# Mutating a minibinder against an archaeal nuclease-like domain

The target is a PD-(D/E)XK endonuclease-like domain-containing protein from a Methanomicrobiales archaeon, and the sequence used may represent just one domain. The site combines exposed strand residues with a neighboring helical surface, mixing hydrophobic, polar and charged side chains.

Target sequence: MQRVKQEFCELPFVITFNGKRVTGKIDRLCERGDGTWMVIDYKSEGVVPEEYALVAETYAVSMGIYVEAARQILPGKTVEGWLYFTETGEFWNAGT

Starting binder, 72 residues: QNNFDVDELEEYLDKADDEDVYLLENYEIVRKAIFKTRRKIKKASGEQKKELEKQFSKLMKILKRLAKKLLS

Here is the predicted structure of the unmutated complex.
């Protein structure tokens, strides 16, 4: 198990996004050893390969907002977005 | 019939107005309902399956509306 330097779980936020006040909650926000922060959103749905397009369509918007919230909380830090599918153990980089 | 969750969600979203502060929370509620409804479709048949497929299509339209508001 790789150690993280800091982490927050179920972190609530209120930010301005596209001129709108948006509230939400980040499942996990953690700093790894190289100083990069990871937004990790845990998905316990039993996602199968035929659903990957649906996942990409439905998750990208919310992950983008979670990463933006983390960047506003952590100015000047590198932030990456990740989905973790608990049923398959797969990590997906959200590319933000 | 067990589609009460989707009907309650639709009613909630209609009553809650489209307040910007709840857009993301509502988005996540609809997204979860989409996957839950999909799993119900896999186990259903006949008229129940057709009704669930209508609910899935409505939820996808609602999700796209919320996404458009968030991204605009």

Every structure here is a prediction, and the effect of each mutation is inferred from the modelled interface, with nothing measured. Each candidate is compared with the template, the best design so far.

Initially, the binder's second helix runs from the target strand at R21–T23 across the helical surface at L54–Y66. Its third helix lies alongside, ending near target N18 and K20.

## E25Y + M60K + L71F

Computed binding drops sharply with E25Y + M60K + L71F. Binder M60 rests against target L54, whereas K60 finds no stable partner, and neither does Y25. Binder F71 keeps the leucine's contacts and adds target F17. Trading a hydrophobic contact for a charged side chain may contribute, but the three effects cannot be separated.

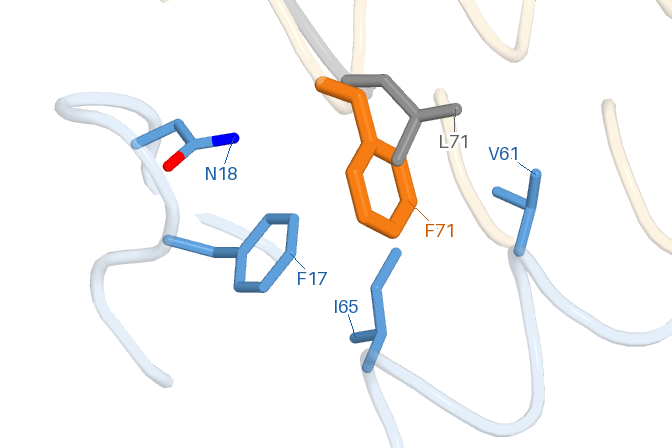
L71F near target F17, N18, V61 and I65, with the old side chain gray, the new one orange and target residues blue. These views use one predicted model apiece and draw its polar contacts as dashes; only those that persist from model to model count as bonds in the text.

## V21F + L24P + S72H

V21F + L24P + S72H makes the design less likely to bind, by the model. All three positions lose their hold, including binder L24's contacts with target F13, V22, S62, I65 and Y66. Proline is a reasonable suspect, since it lacks the backbone NH that a helix uses for hydrogen bonding.

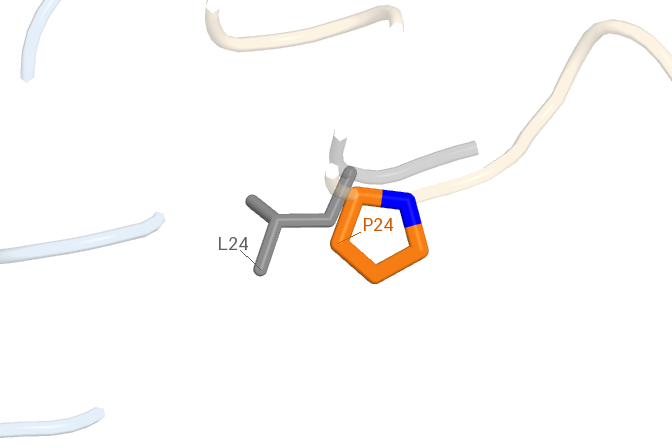
L24P, with the old binder overlaid on the new pose and no target residue near enough to draw.

## D20Y + E28M

With D20Y + E28M, computed binding falls steeply, and the model cannot place the binder reliably. In the template, binder D20 touches target K20, while E28 forms a salt bridge with target K43 and a hydrogen bond with S62. Added bulk or lost polar pairing could be responsible.

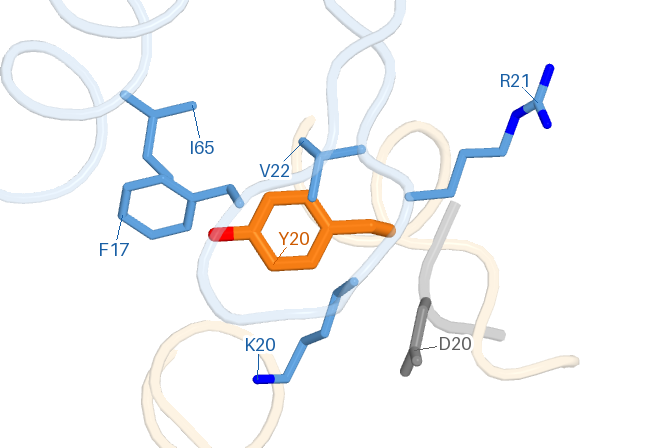
D20Y overlaid on the earlier design's pose, near target F17, K20, R21, V22 and I65.

## F35Y + K69R + L71V

F35Y + K69R + L71V lowers computed binding. Binder positions 69 and 71 keep their contacts. Binder F35 lies against target E45, L54, V55 and Y59, but tyrosine retains only V55 and adds a hydrogen bond to T58. That bond may be poor compensation for the lost packing.

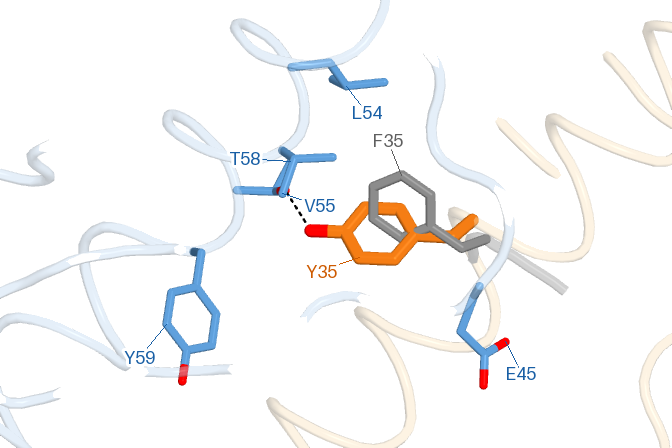
F35Y beside target E45, L54, V55, T58 and Y59.

## R38M + L63N

Computed binding goes down for R38M + L63N. Binder M38 touches target E51 and L54 but cannot form arginine's salt bridges with E50 and E51. Binder N63 still meets target T58, with a more polar side chain. The result is consistent with this acidic patch preferring a positive partner.

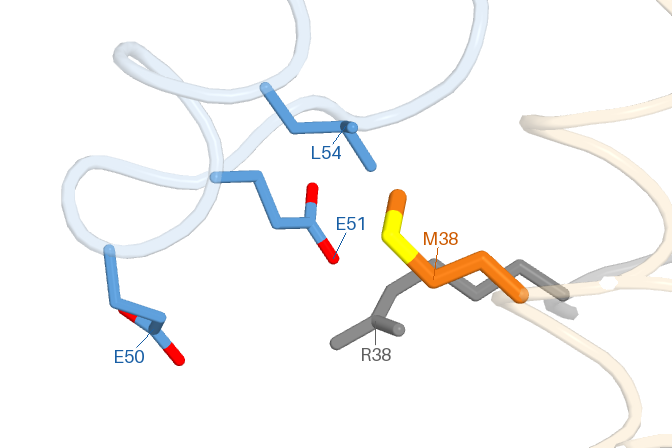
R38M beside target E50, E51 and L54.

## V21E

V21E leaves computed binding essentially unchanged. Binder V21 makes backbone hydrogen bonds with target R21 and T23, whereas glutamate only grazes T23. The contacts do not explain why this loss is tolerated. The starting design remains the template.

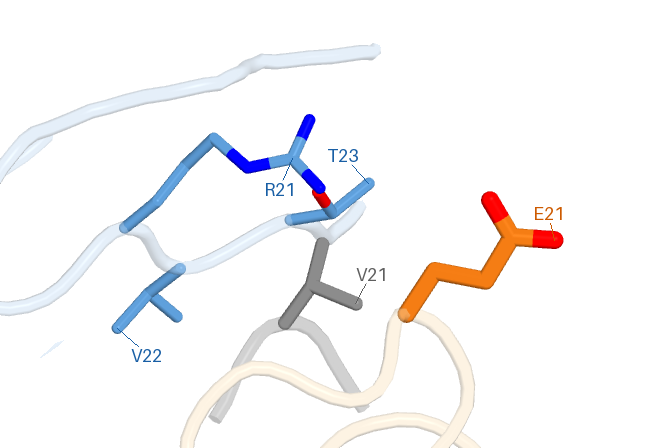
V21E beside target R21, V22 and T23.

## Y27L + R31H

By the model, Y27L + R31H is about as likely to bind as the template. Binder L27 gives up tyrosine's hydrogen bond to the target T58 backbone and most of its packing. Binder H31 loses the salt bridge with target E45 but ends arginine's close approach to the positive K43. That relief, and new backbone bonds from binder Y22 to the target strand, may offset the losses.

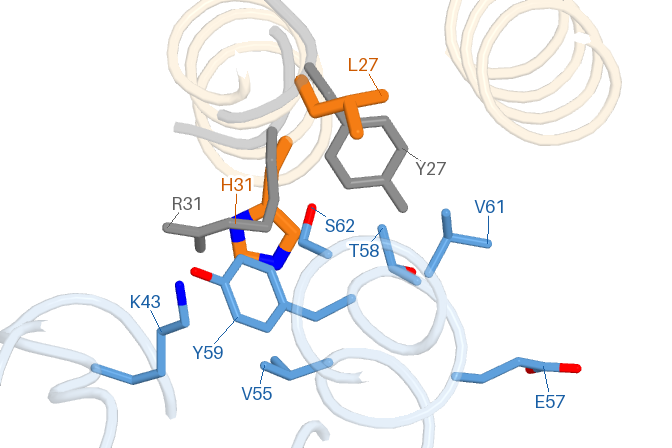
Y27L and R31H among target K43, V55, E57, T58, Y59, V61 and S62.

## V21D + K42R

Computed binding goes up with V21D + K42R. Binder D21 forms a salt bridge with target R21 and a hydrogen bond with T23. Binder K42 has no lasting contact, but arginine reaches target V48 and pairs with E51. Each end of the helix thus gains a complementary charge pair, though either mutation could supply the benefit. Both enter the template.

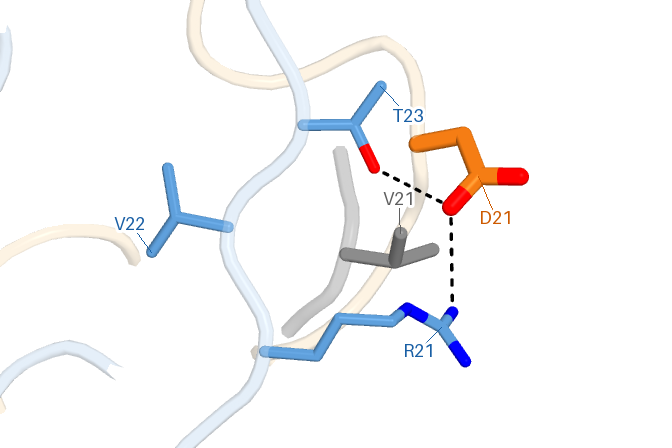
V21D beside target R21, V22 and T23.

## L70F

L70F makes no appreciable difference to computed binding. The binder's ring keeps leucine's contact with target I65 and adds V22, while its backbone hydrogen bond moves from target K20 to N18. Extra hydrophobic surface apparently offers little here, and leucine stays.

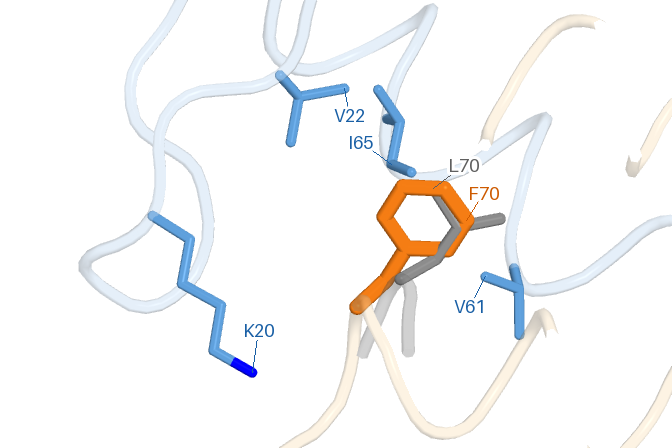
L70F near target K20, V22, V61 and I65.

## D20G + R31Y + L71N

The candidate carrying D20G + R31Y + L71N is more likely to bind, by the model. In the current template, binder R31 pairs with target D41 but also sits near K43. Tyrosine removes that like-charge encounter and lies against target K43, V55, T58 and Y59.

Binder G20 lightly brushes the target strand, and D21 gains bonds to the strand's backbone, perhaps because glycine leaves room. Binder N71 exchanges packing on target F17 and V61 for a backbone bond to N18. All three mutations are carried forward, their separate contributions unknown.

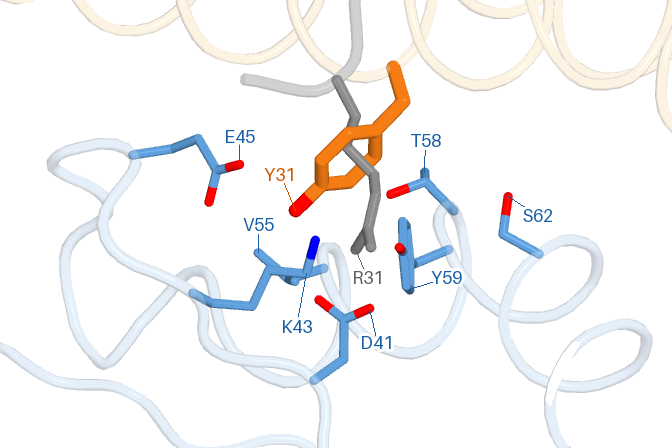
R31Y among target D41, K43, E45, V55, T58, Y59 and S62.

## D18N

On its own, D18N reduces computed binding. Binder D18, in a loop, lies against target K20, and the similarly sized but neutral asparagine loses that contact. Binder D21 also lets go of target T23. The negative charge may help hold this stretch against the basic strand.

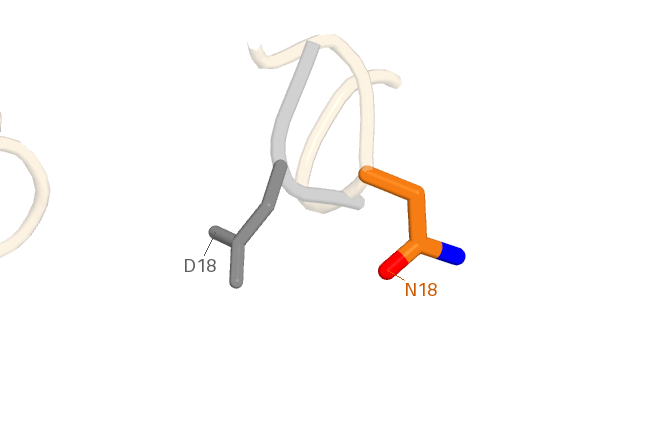
D18N, with the old binder overlaid on the new pose and no target residue within drawing range.

## D18N + D21E + Y31R

Computed binding also declines with D18N + D21E + Y31R. Binder position 18 again loses target K20, while E21 preserves the salt bridge with target R21. Binder R31 pairs with target E45 but loses V55 and brings positive charge back beside K43. Since D18N is unfavorable alone, this candidate cannot establish a cost for the other two.

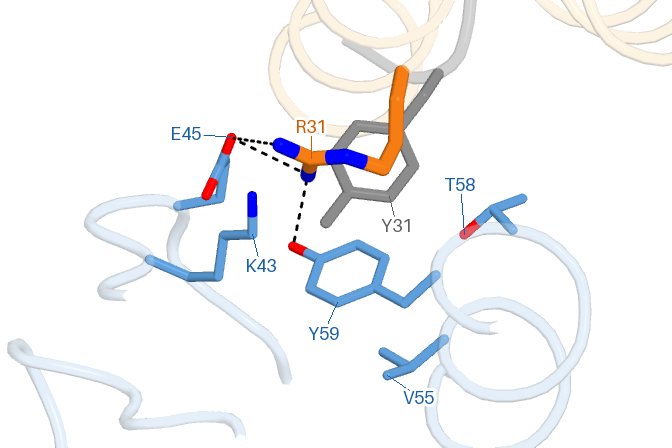
Y31R among target K43, E45, V55, T58 and Y59.

## L24F

L24F raises computed binding. Binder F24 keeps leucine's contacts with target V22, S62 and I65 and extends to Y66. The larger ring probably fills this mostly hydrophobic junction of strand and helix more completely. Binder D18 also gains a salt bridge with target K20. As the only mutation, L24F earns the credit and joins the template.

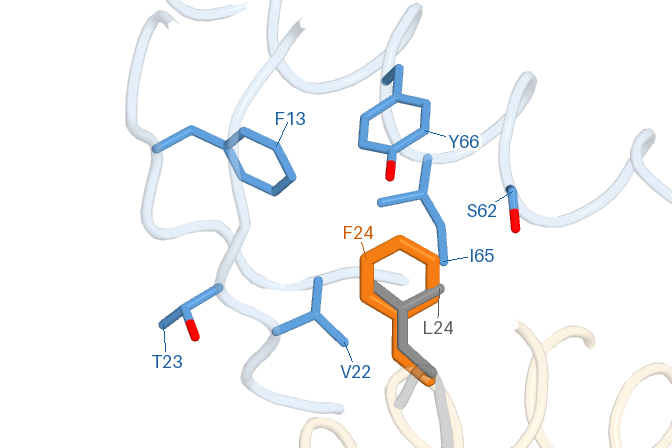
L24F among target F13, V22, T23, S62, I65 and Y66.

## D18N + F35M + F56K

D18N + F35M + F56K is far less likely to bind, by the model. The binder loses D18's salt bridge with target K20 and F56's packing against L54. Binder M35 moves to target E45, leaving the ring's partners E51, L54 and V55. Uncovering target L54 from both positions may compound the cost of D18N.

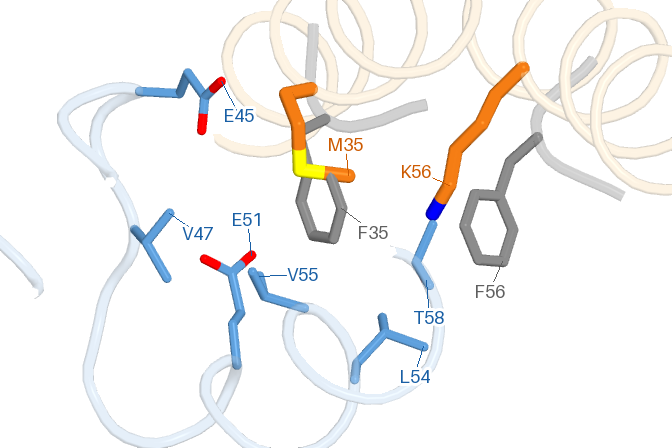
F35M and F56K near target E45, V47, E51, L54, V55 and T58.

## A67N

Computed binding goes down markedly with A67N. Binder A67 only skims target V61, while asparagine presses against it, and the salt bridge from binder D18 to target K20 disappears. A larger, polar side chain may fit badly against valine or disturb the binder's helix, although the contacts hardly explain so large a drop.

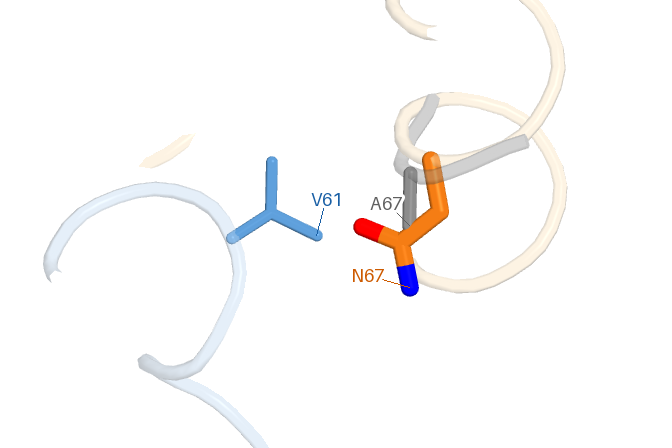
A67N beside target V61.

## F35M

With F35M alone, computed binding holds roughly steady. Binder M35 keeps target V55 but loses E51 and L54, and binder R38 loses its salt bridge with target E51. New contacts from binder Y27 and E28 may compensate. This suggests that F35M is not by itself behind the earlier triple mutant's large drop. The template keeps phenylalanine.

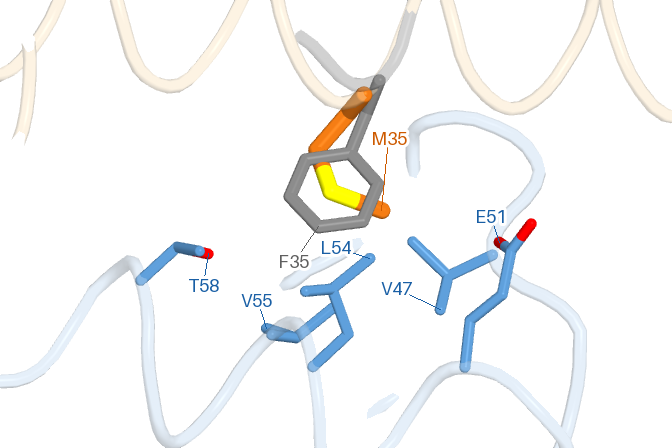
F35M near target V47, E51, L54, V55 and T58.

## G20I + F24I + L70R

G20I + F24I + L70R sends computed binding far down, with no dependable binding pose. The binder gains a branched side chain where glycine approaches the target strand, loses the ring that reaches target Y66, and takes on a charge where leucine meets target V61. Any of these could matter.

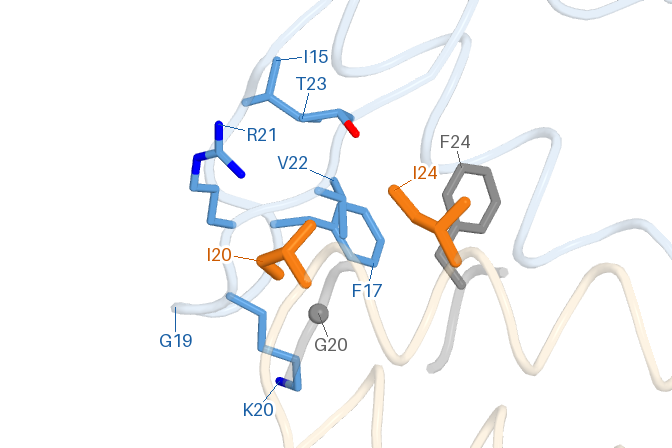
G20I and F24I overlaid on the earlier design's pose, near target I15, F17, G19, K20, R21, V22 and T23.

## The resulting design

The best design carries D20G + V21D + L24F + R31Y + K42R + L71N. Its computed binding is far above that of the start, and the model is confident in its interface.

Final binder: QNNFDVDELEEYLDKADDEGDYLFENYEIVYKAIFKTRRKIRKASGEQKKELEKQFSKLMKILKRLAKKLNS

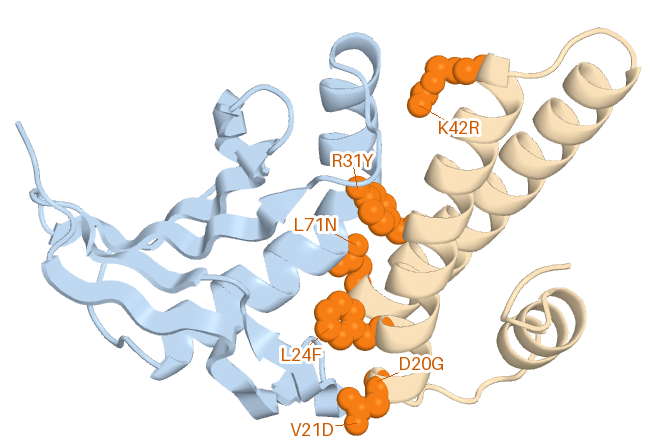
The final complex, with the target pale blue, the binder pale orange and side chains that differ from the start as orange spheres.

## What the predictions favor for this target

At the center, the predictions favor aromatic side chains on the binder's second helix. F24, against target V22, I65 and Y66, has the clearest support. Y31 covers target V55, T58 and Y59, though it arrives with other mutations. Binder Y27 and F35 extend the packing, and E28 hydrogen bonds to target Y59, S62 and Y66. Position 35 also tolerates methionine.

At the edges, the predictions favor complementary charges. Acidic binder residues at 18 and 21 face target K20 and R21, with D18 supported by a single-mutation test. Arginines at binder 38 and 42 face target E51. Along the third helix, hydrophobic F56, M60, L63 and L70 cover target L54, T58 and V61, and the small A67 is worth preserving.

The clearest changes to avoid are asparagine at binder 18 or 67. Bulky residues at 20, proline at 24 and lysine at 56 or 60 also appear unfavorable in the predictions, but that evidence comes only from combined mutations.